The surface covered by the binder is a mostly nonpolar patch on a DUF1840 domain-containing protein from *Saezia sanguinis*. One side of it is a strand running from L13 to L16, with M1 and T2 alongside; the other is a helix presenting Q85, R86, W88, P89, E92, M93 and A96. The loop residues A9, D12 and I81 and the helix residue P19 fill in the edges. The patch therefore offers greasy side chains and one exposed tryptophan, with a positive charge at R86 and a negative one at E92.

Target sequence: MTYTFKSQATGDLLMLTKPAQQILELVGKDPSKPGIIDVHEIAGAITALQKAIDAEKNRAKATPEANEAAQADMQEANIPISLEQRAWPFIEMLKAAQSAGKPVVWGV

The binder is an 83-residue minibinder made of four helices, of which helices 2 and 3 supply the interface. In the starting model, helix 2 lays L20, L24, S27, Y28 and F31 along the strand, while helix 3 places F45 against R86 and P89 and pairs D52 with R86.

Starting binder sequence: SFFEKILKKFLKESNEKIKLLFLLFLSYYRFFKKNGGKSEEFFLFFTALYYDFYEEFKDELSEKDKKIAKEIFLNFLKLFLLQ

Folding the sequences together gives this model.
Amino acid sequence: MTYTFKSQATGDLLMLTKPAQQILELVGKDPSKPGIIDVHEIAGAITALQKAIDAEKNRAKATPEANEAAQADMQEANIPISLEQRAWPFIEMLKAAQSAGKPVVWGV
Amino acid sequence: SFFEKILKKFLKESNEKIKLLFLLFLSYYRFFKKNGGKSEEFFLFFTALYYDFYEEFKDELSEKDKKIAKEIFLNFLKLFLLQ
């Protein structure tokens, strides 16, 4: 199952359910319902995603020895994917929508 | 074209998840082409997309499907490397 994010500024962005839910929750939206990030909300949405990305990065930096041990264990289990990697295209969509004065919608 | 070759290769596939993977990669490829993107950003994101697809659907994929999914991923990566 996927989400389709739409904006007149870009084109449609198709996203897997789990990443889409994570991103929408971070921007303060309910992923279970159709929704909108209106033009006046876009700056806040970008800030919320950047803050979450920075918080993830700072957690790793704050405990280097613990982080190295966790990375070794995760290398054995599999490679972790960062929020920054997952969110990058959605952030680019938000930036383009902001510049064009257009909203981002989904579920429609 | 390149996309027609990929689609034709997988036309006999009955697994809806493989079709979904192809549409996902195509959607993001089109998005990167329209809105700009660098090879590093493309590589990192497509790796994330491939990982997330695999983790969500791995129990629904045969070994043949897993090979096809890897081929789709590698073919899209080659597309950007040849650009």

All structures and binding outcomes described here are computed from predicted interfaces; none has been measured. Each variant is built on the best design so far and compared with it.

The first variant combines L20M, K34N and D52K, which, when placed in the starting design, shift predicted binding to the target strongly and unfavorably. The starting design is kept. Before the change, L20 packs against T2, K34 hydrogen-bonds to the backbone of T10, and D52 forms a salt bridge with R86. The mutated complex has no reliably modelled pose, so its new contacts cannot be read. Lysine at 52 would set a positive charge near R86, a likely but unisolated cause.

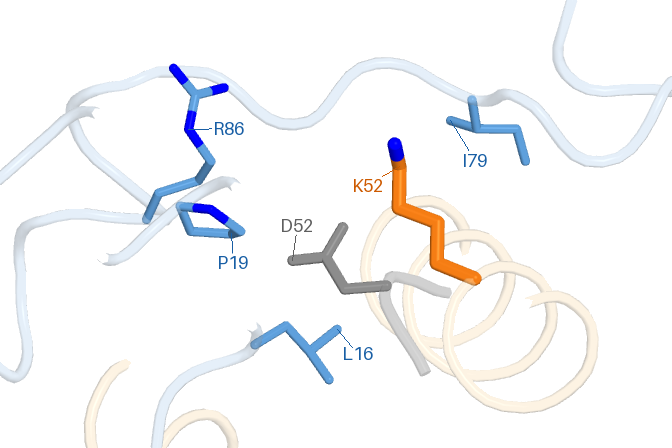
Close-up of D52K, with the old side chain in gray, the new one in orange and the target's residues, including P19 and R86, in blue. In every panel, a dashed line is a polar contact in that particular model; the text counts only contacts that most of the models share.

The next variant carries a single mutation, F31I, in helix 2. F31I improves predicted binding, and it is carried forward. F31 spreads over T10, L13, P89, E92 and M93 of the target, whereas I31 packs on L13 alone. Around it, S27 gains contact with L13, N35 hydrogen-bonds to E92 and F45 reaches W88, although Y28 and K34 lose hydrogen bonds to the backbone of L14 and T10. A smaller nonpolar side chain probably suits L13 while leaving its neighbors more room.

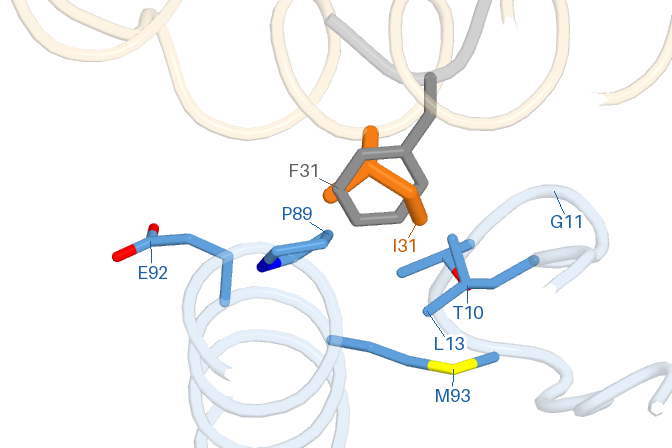
Close-up of F31I near L13, P89, E92 and M93 of the target.

L7R, G37S and F45A are then made together, and they likely make the binder, relative to the best design so far, a tighter binder by prediction. All three are retained. Residue 7, in helix 1, touches nothing on the target in either form. In the loop between helices 2 and 3, G37 makes no contact, but S37 hydrogen-bonds to E92. In helix 3, F45 packs on W88 and A45 on P89, while the binder's F32 newly reaches P89 and E92. The polar serine plausibly suits the acidic E92, but the three mutations are not separated.

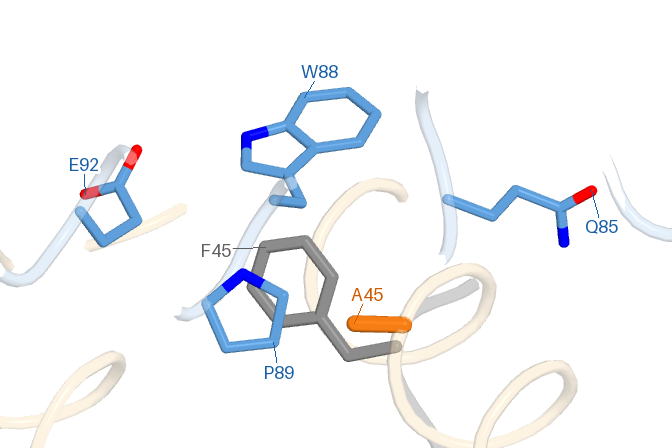
Close-up of F45A, with W88, P89 and E92 of the target.

Change: D52Q with F53M, both in helix 3. Effect on the binder's predicted hold on the target: looser. The best design so far is unchanged. D52 packs on R86 and forms a salt bridge with it; Q52 touches P19, I81 and R86 but carries no charge. Residue 53 stays at the margin of L16 in either form. A45 also loses P89, and L49 loses L16. Losing the charge pair with R86 is the likeliest reason, though F53M is not tested separately.

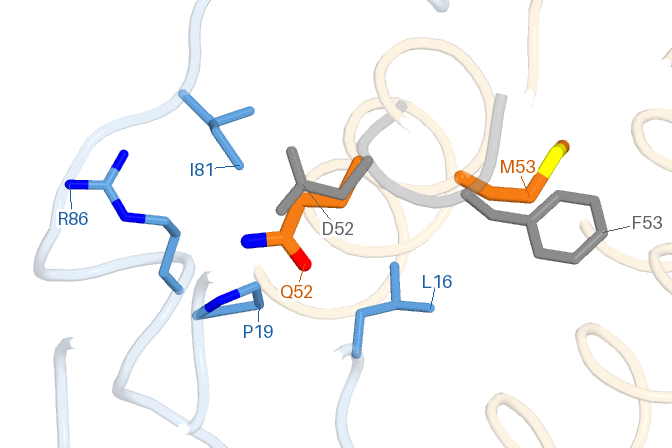
Close-up of D52Q and F53M, with L16, P19, I81 and R86 of the target.

The following variant joins L24I, N35H, S37Y and D52Y. Together these mutations hurt predicted binding badly, and none is kept. I24 still packs on L14 and L16, exchanging M15 for T2. N35 gives up its hydrogen bonds to E92, and H35 packs on A96 instead. Y37 loses the hydrogen bond that S37 makes to E92. Y52 packs on P19, I81 and R86 and hydrogen-bonds to R86, but the salt bridge is gone. The loss of polar and charged pairing at E92 and R86 may account for much of the drop, without showing which mutation matters most.

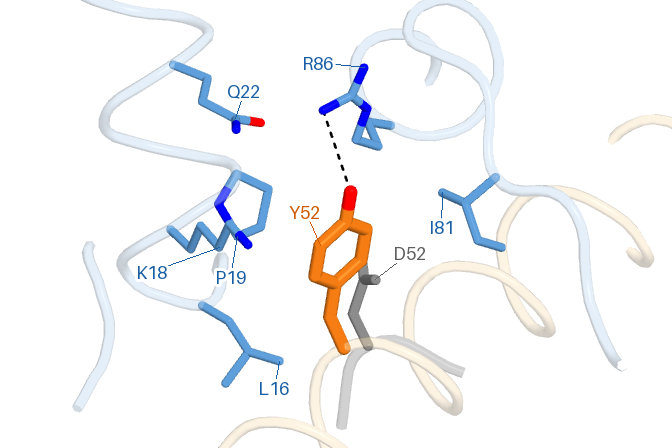
Close-up of D52Y, with P19, I81 and R86 of the target.

I72L and F80V, both in helix 4, when placed in the best design so far, favorably shift predicted binding to the target. The pair is carried forward. Neither position contacts the target before or after. Elsewhere, S37, F42 and A45 now pack on W88, while F32 gives up W88, P89 and E92. The contacts do not explain how two changes so far from the interface help; a subtle adjustment in helix packing is possible.

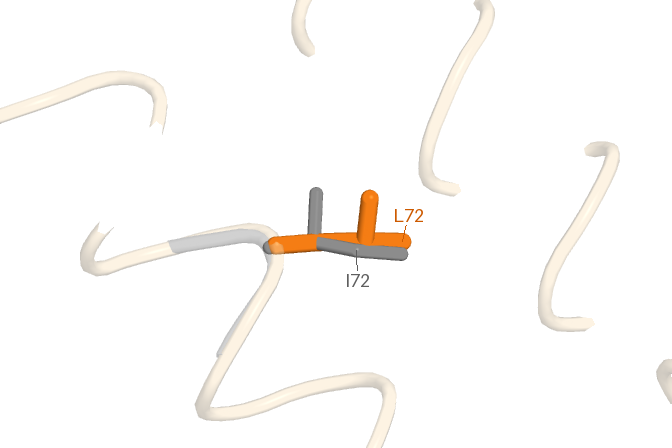
Close-up of I72L, where no target residue is close enough to be drawn.

A45T and F57Y, both in helix 3, weaken predicted binding, so A45 and F57 stay. On paper the contacts grow: T45 hydrogen-bonds to the backbone of Q85 and packs on both W88 and P89, where A45 packs on W88 only. Y57 hydrogen-bonds to the backbone of M1, which F57 merely approaches. In exchange, S37 loses its hydrogen bond to E92. The new polar contacts may simply not repay that loss, and the contacts do not settle which mutation is responsible.

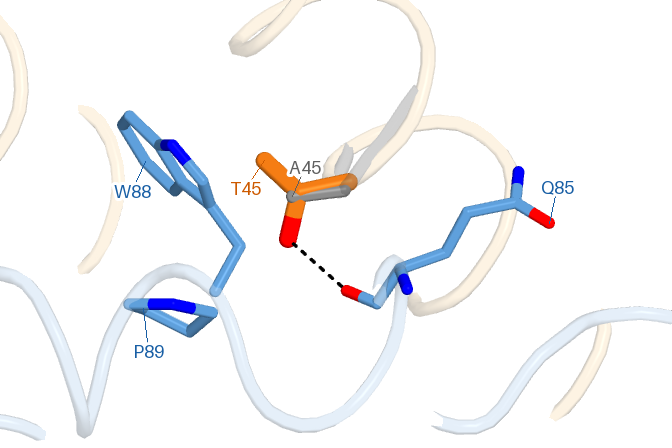
Close-up of A45T, with Q85, W88 and P89 of the target.

L23E and Y28L in helix 2, with E41R and L49R in helix 3, likely make the binder, relative to the best design so far, a looser binder in the model. The design before them stands. E23, like L23, lies only at the edge of L14. L28 keeps P89 but loses L13. E41 packs on and hydrogen-bonds to W88 while sitting near the like-charged E92; R41 keeps the packing and forms a salt bridge with E84. L49 packs on L16, whereas R49 hydrogen-bonds to the backbone of R86. N35 also loses its hydrogen bonds to E92. A charged side chain is probably a poor replacement for leucine beside L16, though four mutations are mixed here.

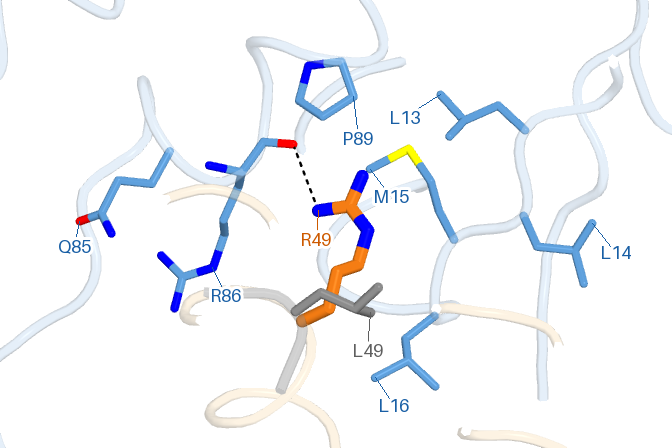
Close-up of L49R, with L16, Q85 and R86 of the target.

Change: T47E, alone, in helix 3. Effect on the binder's predicted hold on the target: neither tighter nor looser. It is not adopted. T47 has no steady contact with the target, while E47 hydrogen-bonds to Q85. Because both side chains are polar and can bond to water instead, the new hydrogen bond may bring little net gain.

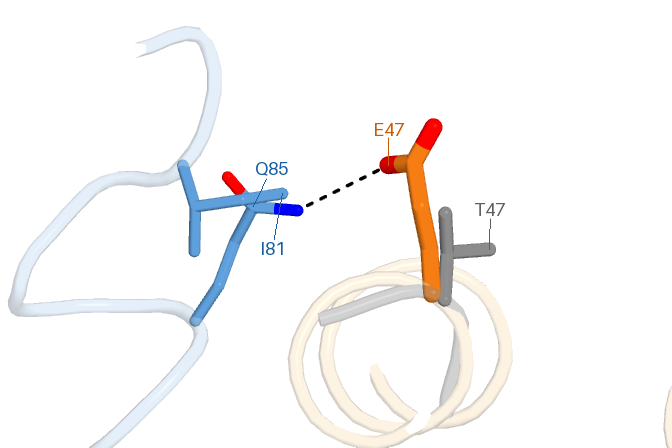
Close-up of T47E, with I81 and Q85 of the target.

The K34L change, a single mutation near the end of helix 2, is neutral for predicted binding, and K34 remains. The lysine only skirts A9 and T10; the leucine packs on T10. In helix 3, A45 moves from W88 to P89 and A48 gains R86. T10 is a small, partly polar partner, so added grease there probably earns little.

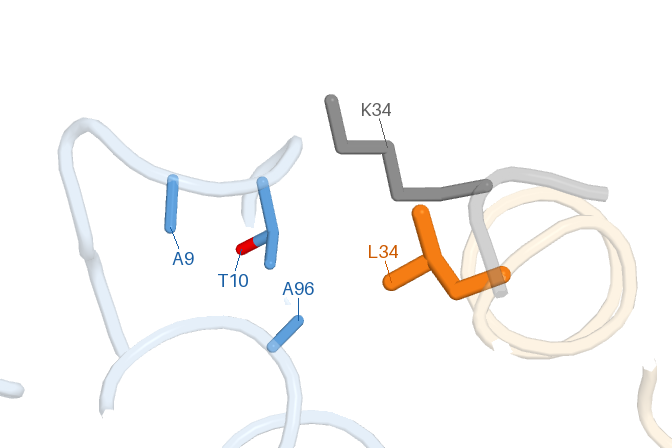
Close-up of K34L, with A9, T10 and A96 of the target.

F42V and A45H, both in helix 3, when placed in the best design so far, shift predicted binding to the target strongly and unfavorably. Neither is kept. F42 packs on W88, and V42 reaches nothing. H45 packs on Q85 and W88 and hydrogen-bonds to the backbone of Q85. F32 regains W88, but S37 loses E92, and L44 loses both its packing on Q85 and its backbone hydrogen bond to that residue. A larger, polar side chain at 45 may disturb neighboring contacts, although the share due to F42V is unknown.

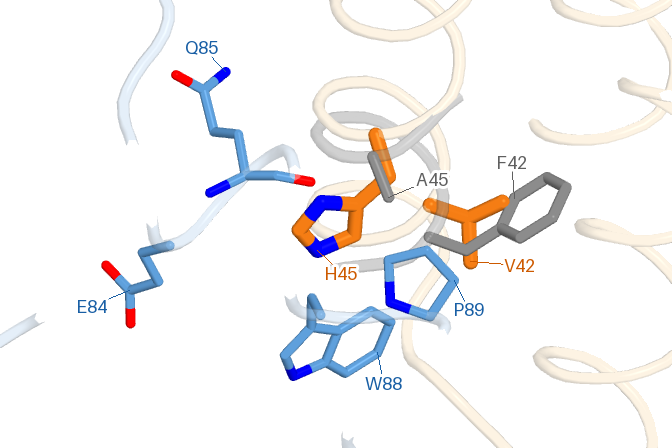
Close-up of A45H and F42V, with E84, Q85, W88 and P89 of the target.

L44N, a single mutation in helix 3, has no effect on predicted binding, and L44 is retained. Both L44 and N44 pack on Q85 and make a hydrogen bond to it through the binder's own backbone. Since the backbone is common to both, the change from nonpolar to polar side chain probably matters little here.

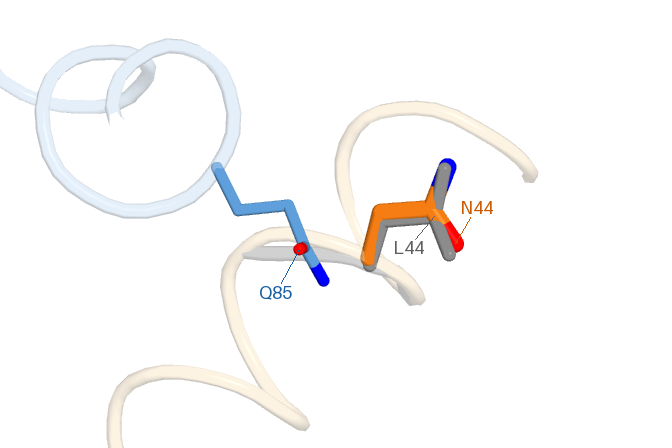
Close-up of L44N beside Q85 of the target.

S14D, K17Y and E41S, made together, likely leave the binder, relative to the best design so far, neither tighter nor looser by prediction. The set is not carried forward. Residues 14 and 17, near the start of helix 2, have no steady target contact in either form. At the start of helix 3, S41 still packs on W88 but loses the hydrogen bond that E41 makes to it. A45 trades W88 for P89, S37 leaves W88, and A48 gains R86. Removing a negative charge near E92 may offset the lost hydrogen bond.

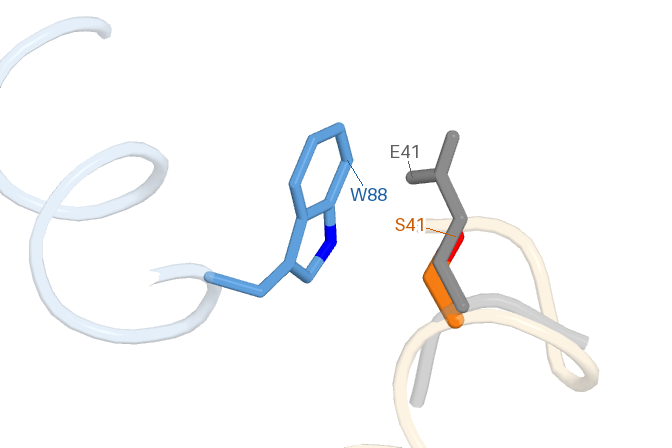
Close-up of E41S beside W88 of the target.

Change: S27N and F32V in helix 2, with A48S and Y51W in helix 3. Effect on the binder's predicted hold on the target: much looser. The previous design stands. N27 keeps the packing on L13 and L14 and the hydrogen bond to the backbone of L14, and adds one to the backbone of D12. F32 only grazes W88, and V32 misses it. S48 still packs on I81 and Q85, and W51 on I81. Elsewhere, L24 loses M15, I31 loses E92, and N35 loses its hydrogen bond to the backbone of E92. These modest losses do not explain so large a drop.

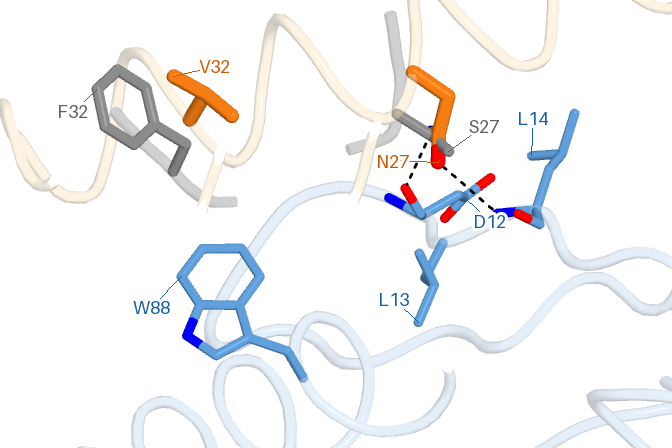
Close-up of S27N and F32V, with D12, L13, L14 and W88 of the target.

The combined N35T, E41D and L44G change is neutral for predicted binding, and the design is left as it is. In helix 2, N35 hydrogen-bonds to both the side chain and backbone of E92, while T35 only packs on that residue. D41 keeps the packing on W88 without the hydrogen bond. G44 retains the backbone hydrogen bond to Q85 but not the packing. I31 exchanges E92 for W88, and A48 gains R86. Small gains and losses may cancel, but the combination cannot show how much any one counts.

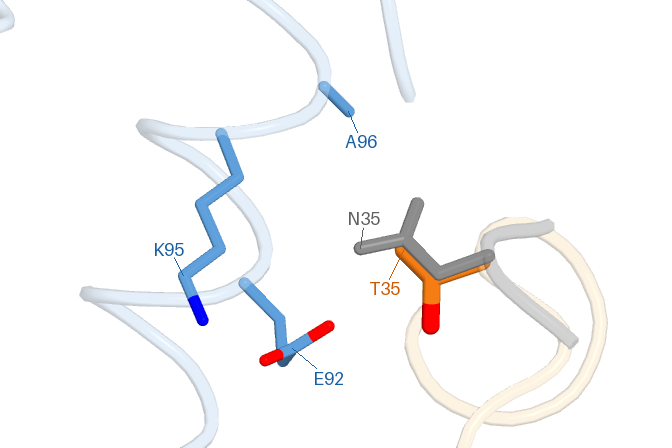
Close-up of N35T, with E92, K95 and A96 of the target.

L23R in helix 2, E41S and F46A in helix 3, and N75S in helix 4, when placed together in the best design so far, favorably shift predicted binding to the target. All four are carried forward. R23 packs on L14, which L23 only brushes. S41 keeps W88 but loses the hydrogen bond and the nearby like charge of E92. Residues 46 and 75 do not touch the target. A48 gains R86, and F42 leaves W88. The long side chain of arginine may cover L14 better, but the gain belongs to the set, not to any one mutation.

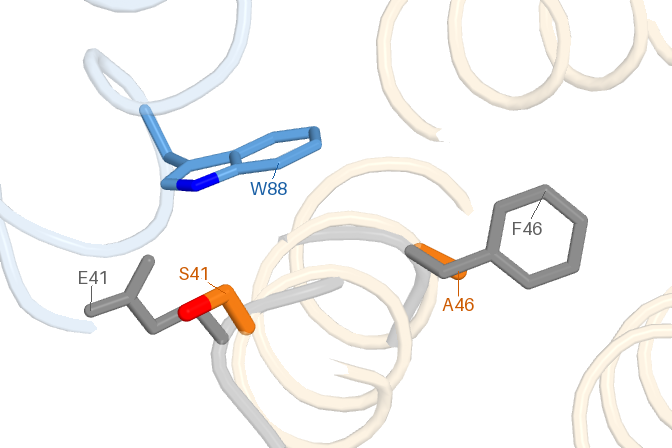
Close-up of E41S and F46A, with W88 of the target.

This last variant is the overall best, and it is predicted to bind far better than the starting design.

Final binder sequence: SFFEKIRKKFLKESNEKIKLLFRLFLSYYRIFKKNGSKSESFFLAATALYYDFYEEFKDELSEKDKKIAKELFLSFLKLVLLQ

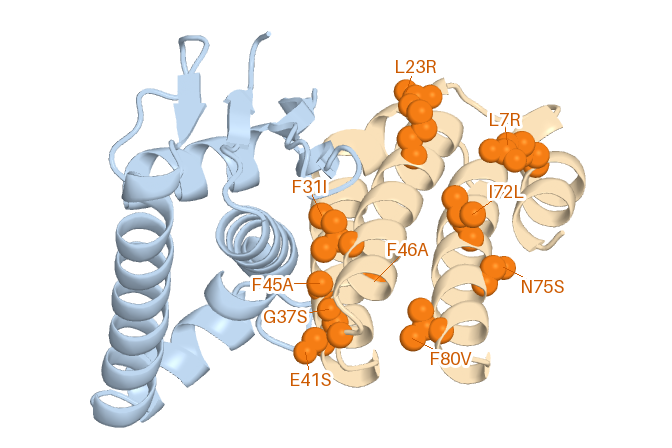
The whole final complex, with the target in pale blue, the binder in pale orange and the side chains that differ from the start as orange spheres.

Taken together, the predictions favor a binder that matches each part of this surface in kind. Along the strand, helix 2 needs nonpolar side chains: L20 against M1 and T2, L24 against L14, M15 and L16, and Y28 against L13 and P89. L49 in helix 3 also covers L16, and its replacement by arginine appears only in a weaker set. Position 31 gives the clearest lesson, because F31I is tested alone: a smaller nonpolar side chain is preferred to a broad aromatic one.

At R86 the predictions favor a negative charge. D52 supplies it, and lysine, glutamine and tyrosine there all occur in weaker variants, though always with other mutations. Near W88, a small residue at 45 looks best: alanine arrives in an improved set, while threonine and histidine, despite added hydrogen bonds, appear in losing ones. Serine is acceptable at 41, where it keeps contact with W88 and avoids a like charge near E92.

Around E92, S37 and N35 offer suitable hydrogen bonds, but N35T belongs to a neutral set, so the bonds of N35 are not shown to be essential. Position 44 works largely through its backbone and tolerates asparagine. T47E and K34L, each tested alone, show that an extra contact need not improve the prediction. The helix 4 pair, I72L and F80V, shows the reverse: residues that never touch the target can still matter. What to avoid, then, is positive charge facing R86, bulky or polar replacements at 45, and counting contacts as though each were a gain.